A nanobody against the Pol polyprotein of transposon 17.6

A glutamate at the end of a helix lies at the heart of this site on the retrovirus-related Pol polyprotein from transposon 17.6. Every structure here is modelled, and every effect on binding is a computed judgment of the predicted interface rather than a measurement.

Target: MKETFVMRSHASDFGIGAILLQDRDGTLMSCRYASRKLLLRESRYSAALALVFAVTQFQRYLAFNHFILQTDHKPLSFLRADSPKNARLMRWALALQEFSFQVVHIPGSENVHADVLSRLC

Starting nanobody: QVQLVESGGGSVQAGGSLRLSCAASGTTLSIVSAGWFRQAPGKEREGVAALFLSLGSTYYADSVKGRFTVSLDNAKNTVYLQMNSLKPEDTALYYCAARFPSPVIDAGLFGARYWGQGTQVTVSA

Predicted structure:
């Protein structure tokens, strides 16, 4: 299969979610969705948690493939090697290093909910 | 410079077993994730097994689940693939891939993956 996986992760005040997409001949098609509610203690750094959640949920597709992460969040900058020493963030950063991906920033308005929701794998 | 060297391939009759090894050299860093891939003649390369150390998870392709086991020896920086109940359709060139920690996480790329040269596995009926 000559297909590139694209992943979008989302965090809101109430939940986290992820969408796995696949580029088929120039058209992005949704393949998988995953979501869950945030616990009260998870409200901090929810964008990073959403990413870790996403790679864990989709690992069977991502374990063997380089993928593109599309995001509208700045929190990924705190996962740099010189980030503040937080044990939870460090575990998440190490977990993410186990995958191969490129980060591409997209505007939040281009999180095309309607297009993604109308498409199925 | 990091090098991955596979070994343990060979010929075996159906129902037999082989254990592949993938040793990392040229680095003091420990493997953080690893995978085994295979490519049969005329087919595209496919993922076989993966191990994620920090997540504590393993994944197997459906065609090998229950027969193959991936493991990692941290002390030897070596990844293994135990292949049991081998079938002729398991015949392929098997590749190892591994990732190591990187201090640069937010440079637009995450993780550098290194590949071995491959080791041939042939299963006769």
């Amino acid at each position: 299969m000559k297909e590139t996986f694209v992943m979008r992760s989302h965090a809101s005040d109430f939940g986290i979610g992820a969408i796995l997409l696949q580029d088929r001949d120039g058209t992005l098609m949704s393949c998988r969705y995953a979501s869950r509610k945030l616990l009260l203690r998870e409200s901090r750094y929810s964008a990073a948690l959403a990413l870790v959640f996403a790679v864990t949920q989709f690992q069977r597709y991502l374990a063997f493939n380089h993928f593109i992460l599309q995001t509208d969040h700045k929190p990924l900058s705190f996962l740099r090697a010189d980030s503040p020493k937080n044990a939870r963030l460090m575990r998440w950063a190490l977990a993410l290093q186990e995958f191969s991906f490129q980060v591409v920033h997209i505007p939040g308005s281009e999180n095309v909910h309607a297009d993604v929701l109308s498409r199925l794998c | 410079q990091v090098q991955l060297v596979e070994s343990g391939g060979g010929s075996v009759q159906a129902g037999g077993s082989l254990r592949l090894s993938c040793a990392a050299s040229g680095t003091t860093l420990s493997i953080v994730s690893a995978g085994w891939f295979r490519q049969a003649p005329g087919k595209e390369r496919e993922g076989v097994a993966a191990l994620f150390l920090s997540l504590g998870s393993t994944y197997y392709a459906d065609s090998v689940k229950g027969r193959f086991t991936v493991s990692l020896d941290n002390a030897k920086n070596t990844v293994y693939l135990q292949m049991n109940s081998l079938k002729p359709e398991d015949t392929a060139l098997y590749y190892c891939a591994a990732r190591f920690p990187s201090p640069v996480i937010d440079a637009g790329l995450f993780g550098a993956r290194y590949w071995g040269q491959g080791t041939q596995v042939t299963v006769s009926a």

Numbering runs sequentially along each chain, without an antibody scheme. That glutamate, target Glu98, meets all three binding loops, CDR1 to CDR3. Each variant is compared with the parent sequence, the best design so far, and substitutions always refer to the binder.

1. What does p.Leu55Asn do in CDR2? Predicted affinity is essentially unchanged. Leucine rests against target Ala95 and Phe99, whereas asparagine hydrogen-bonds to target Gln59. The polar contact may offset the lost packing, and the parent sequence stays.

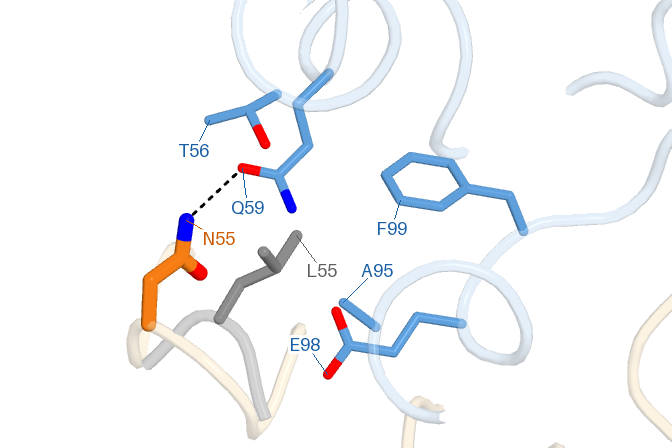
The p.Leu55Asn substitution near target Gln59, Ala95 and Phe99, with the old side chain gray, the new one orange and target residues blue. In every panel, a dashed line is a polar contact in that particular model; a bond that most other predictions lack is treated as absent in the text.

2. Can one hydrophobic residue replace another in CDR2, as in p.Phe52Ile? This variant ranks lower and is dropped. The ring lies against target Ala63, Glu98 and Phe99, but the isoleucine variant cannot be placed reliably, so its contacts offer no explanation.

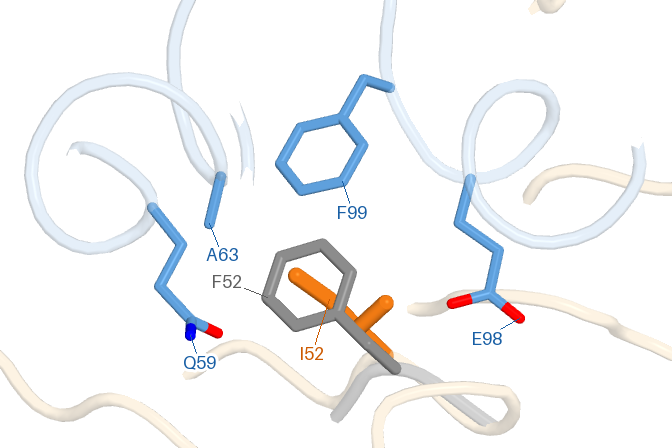
The p.Phe52Ile substitution with target Ala63, Glu98 and Phe99.

3. What happens when CDR3 gives up a rigid proline through p.Pro101Ala? The variant ranks level with the parent sequence, which is kept. Both residues only graze target Gln97, and the proline ring appears dispensable.

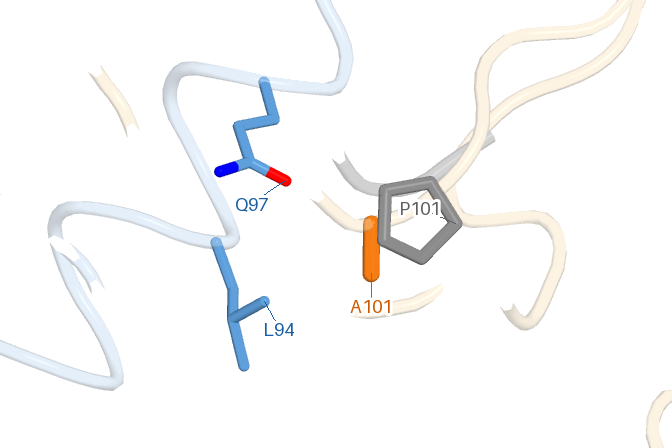
The p.Pro101Ala substitution beside target Leu94 and Gln97.

4. How does p.Phe110Leu fare, further along CDR3? No appreciable change in affinity is expected, so it is not adopted. Phenylalanine covers Phe101 and Val103 on a target strand. Leucine keeps only the Phe101 contact, which apparently suffices.

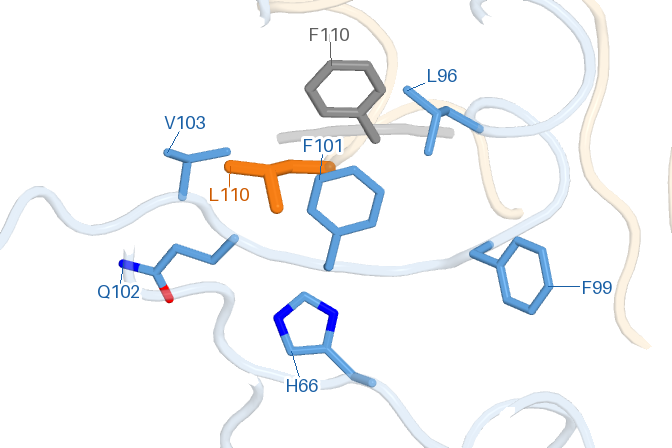
The p.Phe110Leu substitution with target Phe101 and Val103.

5. What about a long, charged side chain in CDR3, with p.Pro101Arg? Predicted affinity is higher, and this becomes the parent sequence. Where proline skims target Gln97, arginine reaches target Leu94. Nearby, binder Arg99 shifts its hydrogen bond from the backbone of target Glu98 to that of Phe99. Since alanine made no difference, arginine's reach or charge probably matters more than removing proline.

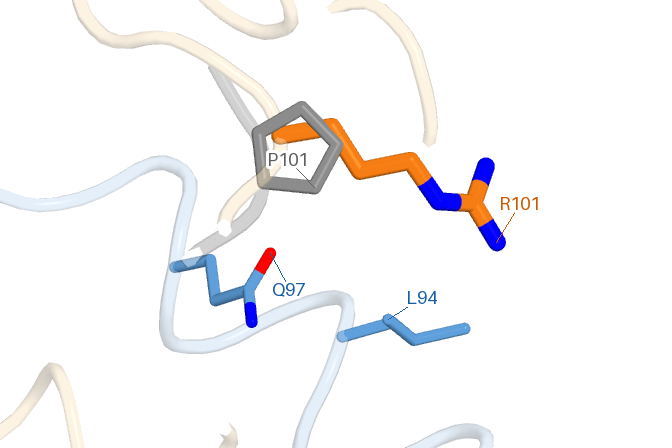
The p.Pro101Arg substitution beside target Leu94 and Gln97.

6. What comes of combining p.Ser54Asn and p.Tyr59Arg in CDR2 with p.Arg113Asn in CDR3? The trio is predicted to bind worse and is set aside. Asn54 preserves the hydrogen bonds to target Glu98, and Asn113 bonds to the backbone of target Phe64 instead of Ala63. Tyr59 spans target Gln59, Arg60, Ala63 and Phe64, while Arg59 retains only Gln59. Repulsion from Arg60 is plausible, though no substitution is tested alone.

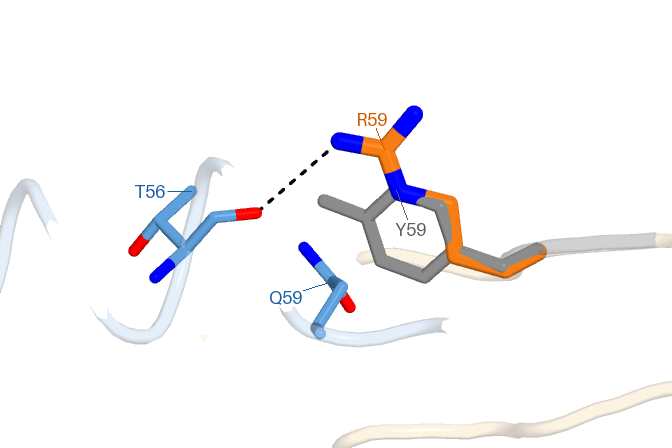
The p.Tyr59Arg substitution near target Thr56 and Gln59, with the old binder laid onto the new pose.

7. How do p.Phe52Leu and p.Leu55Pro in CDR2 work alongside p.Ile105Pro in CDR3? The ranking hardly moves, and the parent sequence stands. Leu52 keeps target Ala63 and Phe99, exchanging Glu98 for Gln59, while Pro55 loses its hold on Phe99. Pro105 stays against target Met90 and adds a backbone hydrogen bond to target Gln97. Gains and losses may cancel.

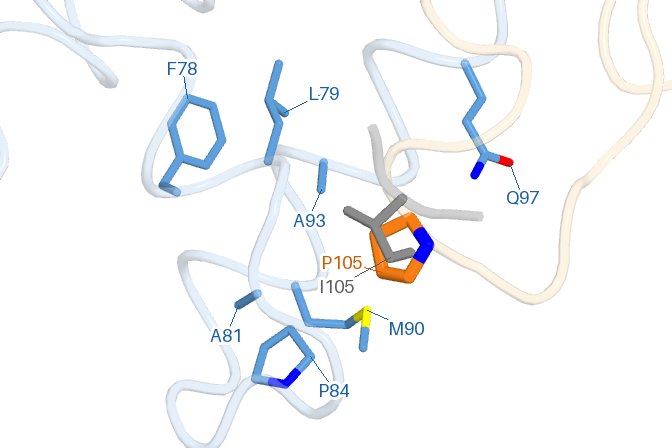
The p.Ile105Pro substitution with target Met90, Ala93 and Gln97.

8. What if three side chains shrink, through p.Val32Ala in CDR1 and p.Leu53Val and p.Tyr59Val in CDR2? Together they are expected to enhance affinity, and all are carried forward. Ala32 eases away from target Glu98, while Val53 preserves its backbone hydrogen bond there. Val59 loses tyrosine's hydrogen bond to target Gln59 but covers the same patch. Binder Leu55 and Arg101 gain contacts with Glu98, suggesting that the loops settle better, although credit cannot be divided.

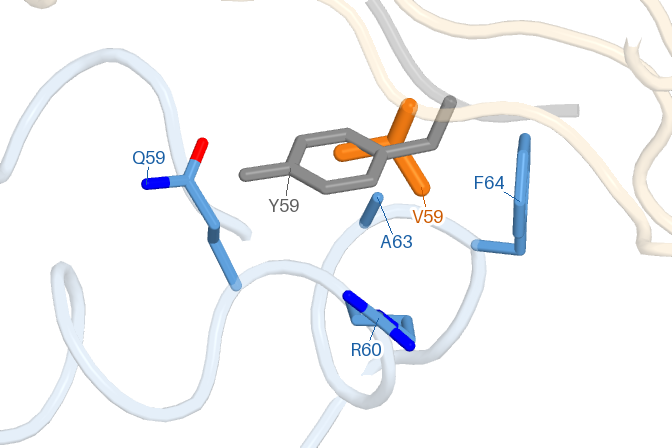
The p.Tyr59Val substitution with target Gln59, Arg60, Ala63 and Phe64.

9. What does p.Phe52Leu do by itself? Predicted affinity stays about the same, so Phe52 remains. Leucine maintains the contacts with target Ala63, Glu98 and Phe99 and adds Gln59. An aromatic ring thus seems optional, and isoleucine's poorer showing may reflect its branching close to the backbone.

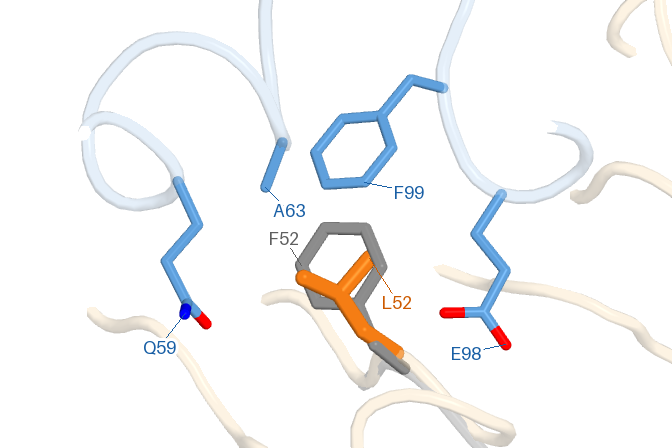
The p.Phe52Leu substitution with target Gln59, Ala63, Glu98 and Phe99.

10. How does the interface respond to p.Ala32Tyr and p.Ser33His in CDR1, plus p.Ser57Asp in CDR2? The set is predicted to destabilize the complex greatly and is discarded. Tyr32 gains a hydrogen bond to the backbone of target Leu94, and Asp57 keeps the bond to target Gln59. However, His33 lacks serine's bond to the target Glu98 backbone, and binder Arg101 loses its bonds to target Leu94 and Gln97. Crowding by the larger CDR1 residues is one possible cause.

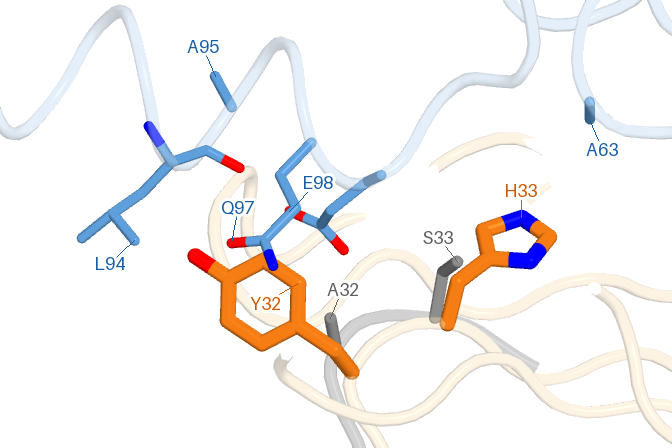
The p.Ala32Tyr and p.Ser33His substitutions with target Leu94, Gln97 and Glu98.

11. Does p.Phe110Leu behave differently in the present parent sequence? It again ranks about equal and is left out. Here phenylalanine touches target His66 and Phe101, and leucine once more holds only Phe101.

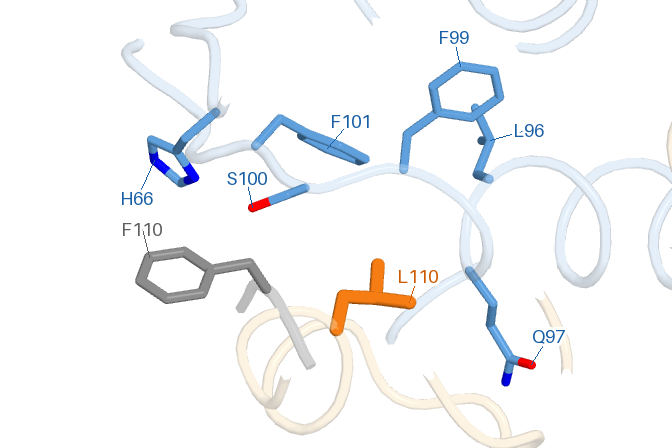
The p.Phe110Leu substitution with target His66 and Phe101.

12. What follows from p.Ser54Pro in CDR2 with p.Arg99His and p.Ser102Phe in CDR3? Predicted affinity is far lower, and none is kept. Proline has no amide hydrogen to donate, and the backbone bond from position 54 to target Glu98 disappears. His99 bonds to the backbone of target Glu98 and Ser100 instead of Gln97 and Phe99. Phe102 keeps its backbone bond to Gln97, but binder Arg101 loses target Leu94. Any of these changes could contribute.

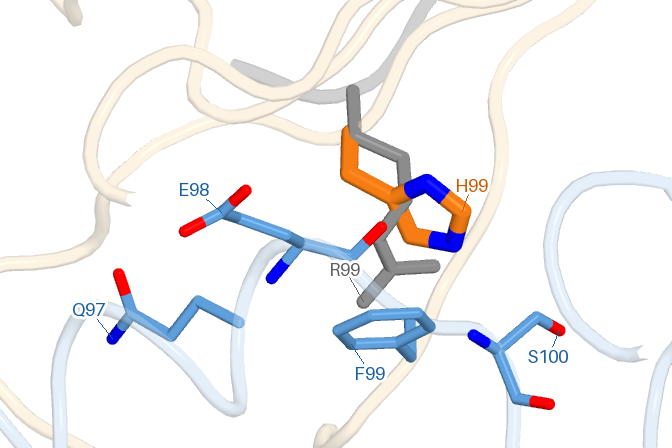
The p.Arg99His substitution with target Gln97, Glu98, Phe99 and Ser100.

13. Can a conservative CDR3 swap, p.Arg99Lys, make a difference? It is predicted to bind better and becomes the parent sequence. Lysine retains the hydrogen bonds to the backbone of target Gln97 and Phe99 but leans against Ser100 rather than Phe99. Binder Ile105 gains target Met90, and binder Leu109 gains target Leu96 and Gln97, although Arg101 gives up hydrogen bonds. The slimmer cation may let the loop seat more closely.

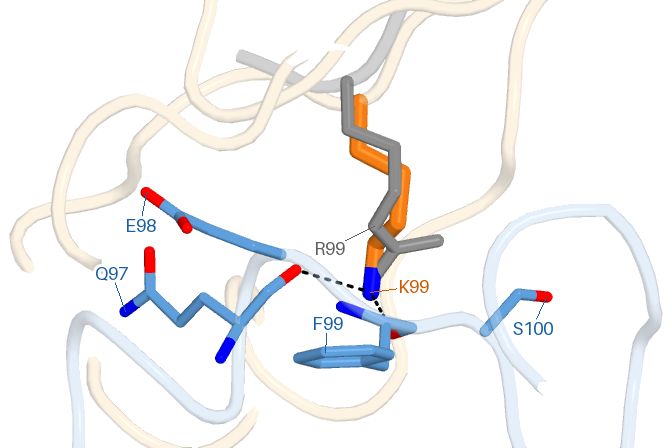
The p.Arg99Lys substitution with target Gln97, Glu98, Phe99 and Ser100.

14. Where do p.Val59Lys in CDR2 and p.Asp106Asn and p.Phe110Leu in CDR3 lead? They are expected to reduce affinity sharply, so the parent sequence stays. Lys59 loses target Arg60 and Phe64, neutral Asn106 cannot keep aspartate's salt bridge to target Arg80, and Leu110 slips off target Phe101 and Val103. Leucine was tolerated in earlier backgrounds, so the charge changes near two target arginines are the likelier causes, though neither is isolated.

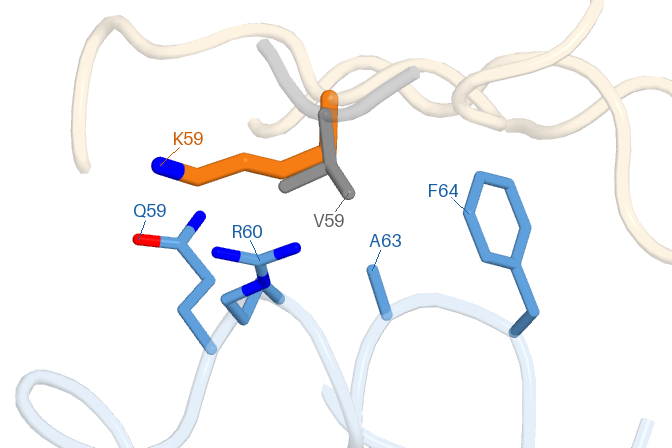
The p.Val59Lys substitution with target Gln59, Arg60, Ala63 and Phe64.

15. What does removing a small CDR1 side chain, with p.Ser33Gly, do? The variant ranks lower and is not retained. Serine nestles against target Glu98 and hydrogen-bonds to its backbone, whereas glycine makes only glancing contact. Binder Leu55 also loses its backbone bond to Glu98, suggesting that the hydroxyl helps organize the surrounding contacts.

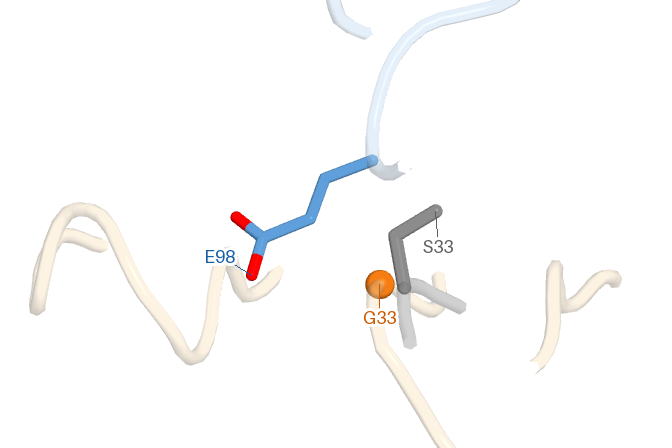
The p.Ser33Gly substitution beside target Glu98.

16. And a carboxylate in the same place, with p.Ser33Asp? It is predicted to bind much worse, leaving the parent sequence unchanged. Aspartate still touches target Glu98 but, like glycine and histidine, lacks serine's hydrogen bond. Negative charge beside the glutamate probably deepens the penalty.

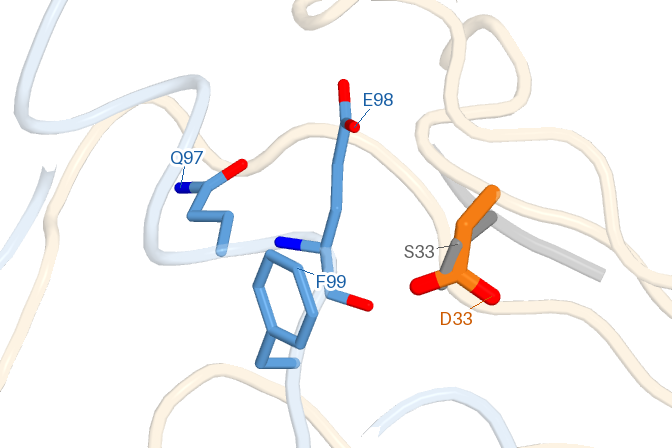
The p.Ser33Asp substitution with target Gln97, Glu98 and Phe99.

The best design is variant 13, carrying p.Val32Ala, p.Leu53Val, p.Tyr59Val, p.Arg99Lys and p.Pro101Arg. It ranks far higher than the start, and its interface is predicted with moderate confidence.

Final nanobody: QVQLVESGGGSVQAGGSLRLSCAASGTTLSIASAGWFRQAPGKEREGVAALFVSLGSTVYADSVKGRFTVSLDNAKNTVYLQMNSLKPEDTALYYCAAKFRSPVIDAGLFGARYWGQGTQVTVSA

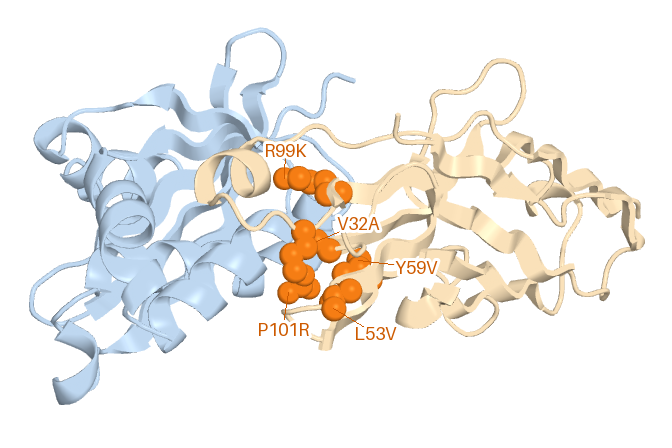
The final complex, with the target pale blue, the binder pale orange and side chains that differ from the start as orange spheres.

What, then, does this target want? The predictions favor hydrogen bonds around target Gln97, Glu98 and Phe99, supplied by a small hydroxyl at binder position 33, the backbone of binder residues 53 to 55, and lysine at 99. A long arginine at binder position 101 suits the helix at target Leu94. Binder positions 52 and 110 accept phenylalanine or leucine against target Phe99 and Phe101, respectively. On evidence from combined substitutions, the predictions also favor a small residue at binder position 32, a compact nonpolar one at 59, and aspartate at 106 facing target Arg80. They argue against glycine or aspartate at 33 and isoleucine at 52 and, less certainly, against bulk at 32 and 33, proline at 54, and positive charge at 59 beside target Arg60.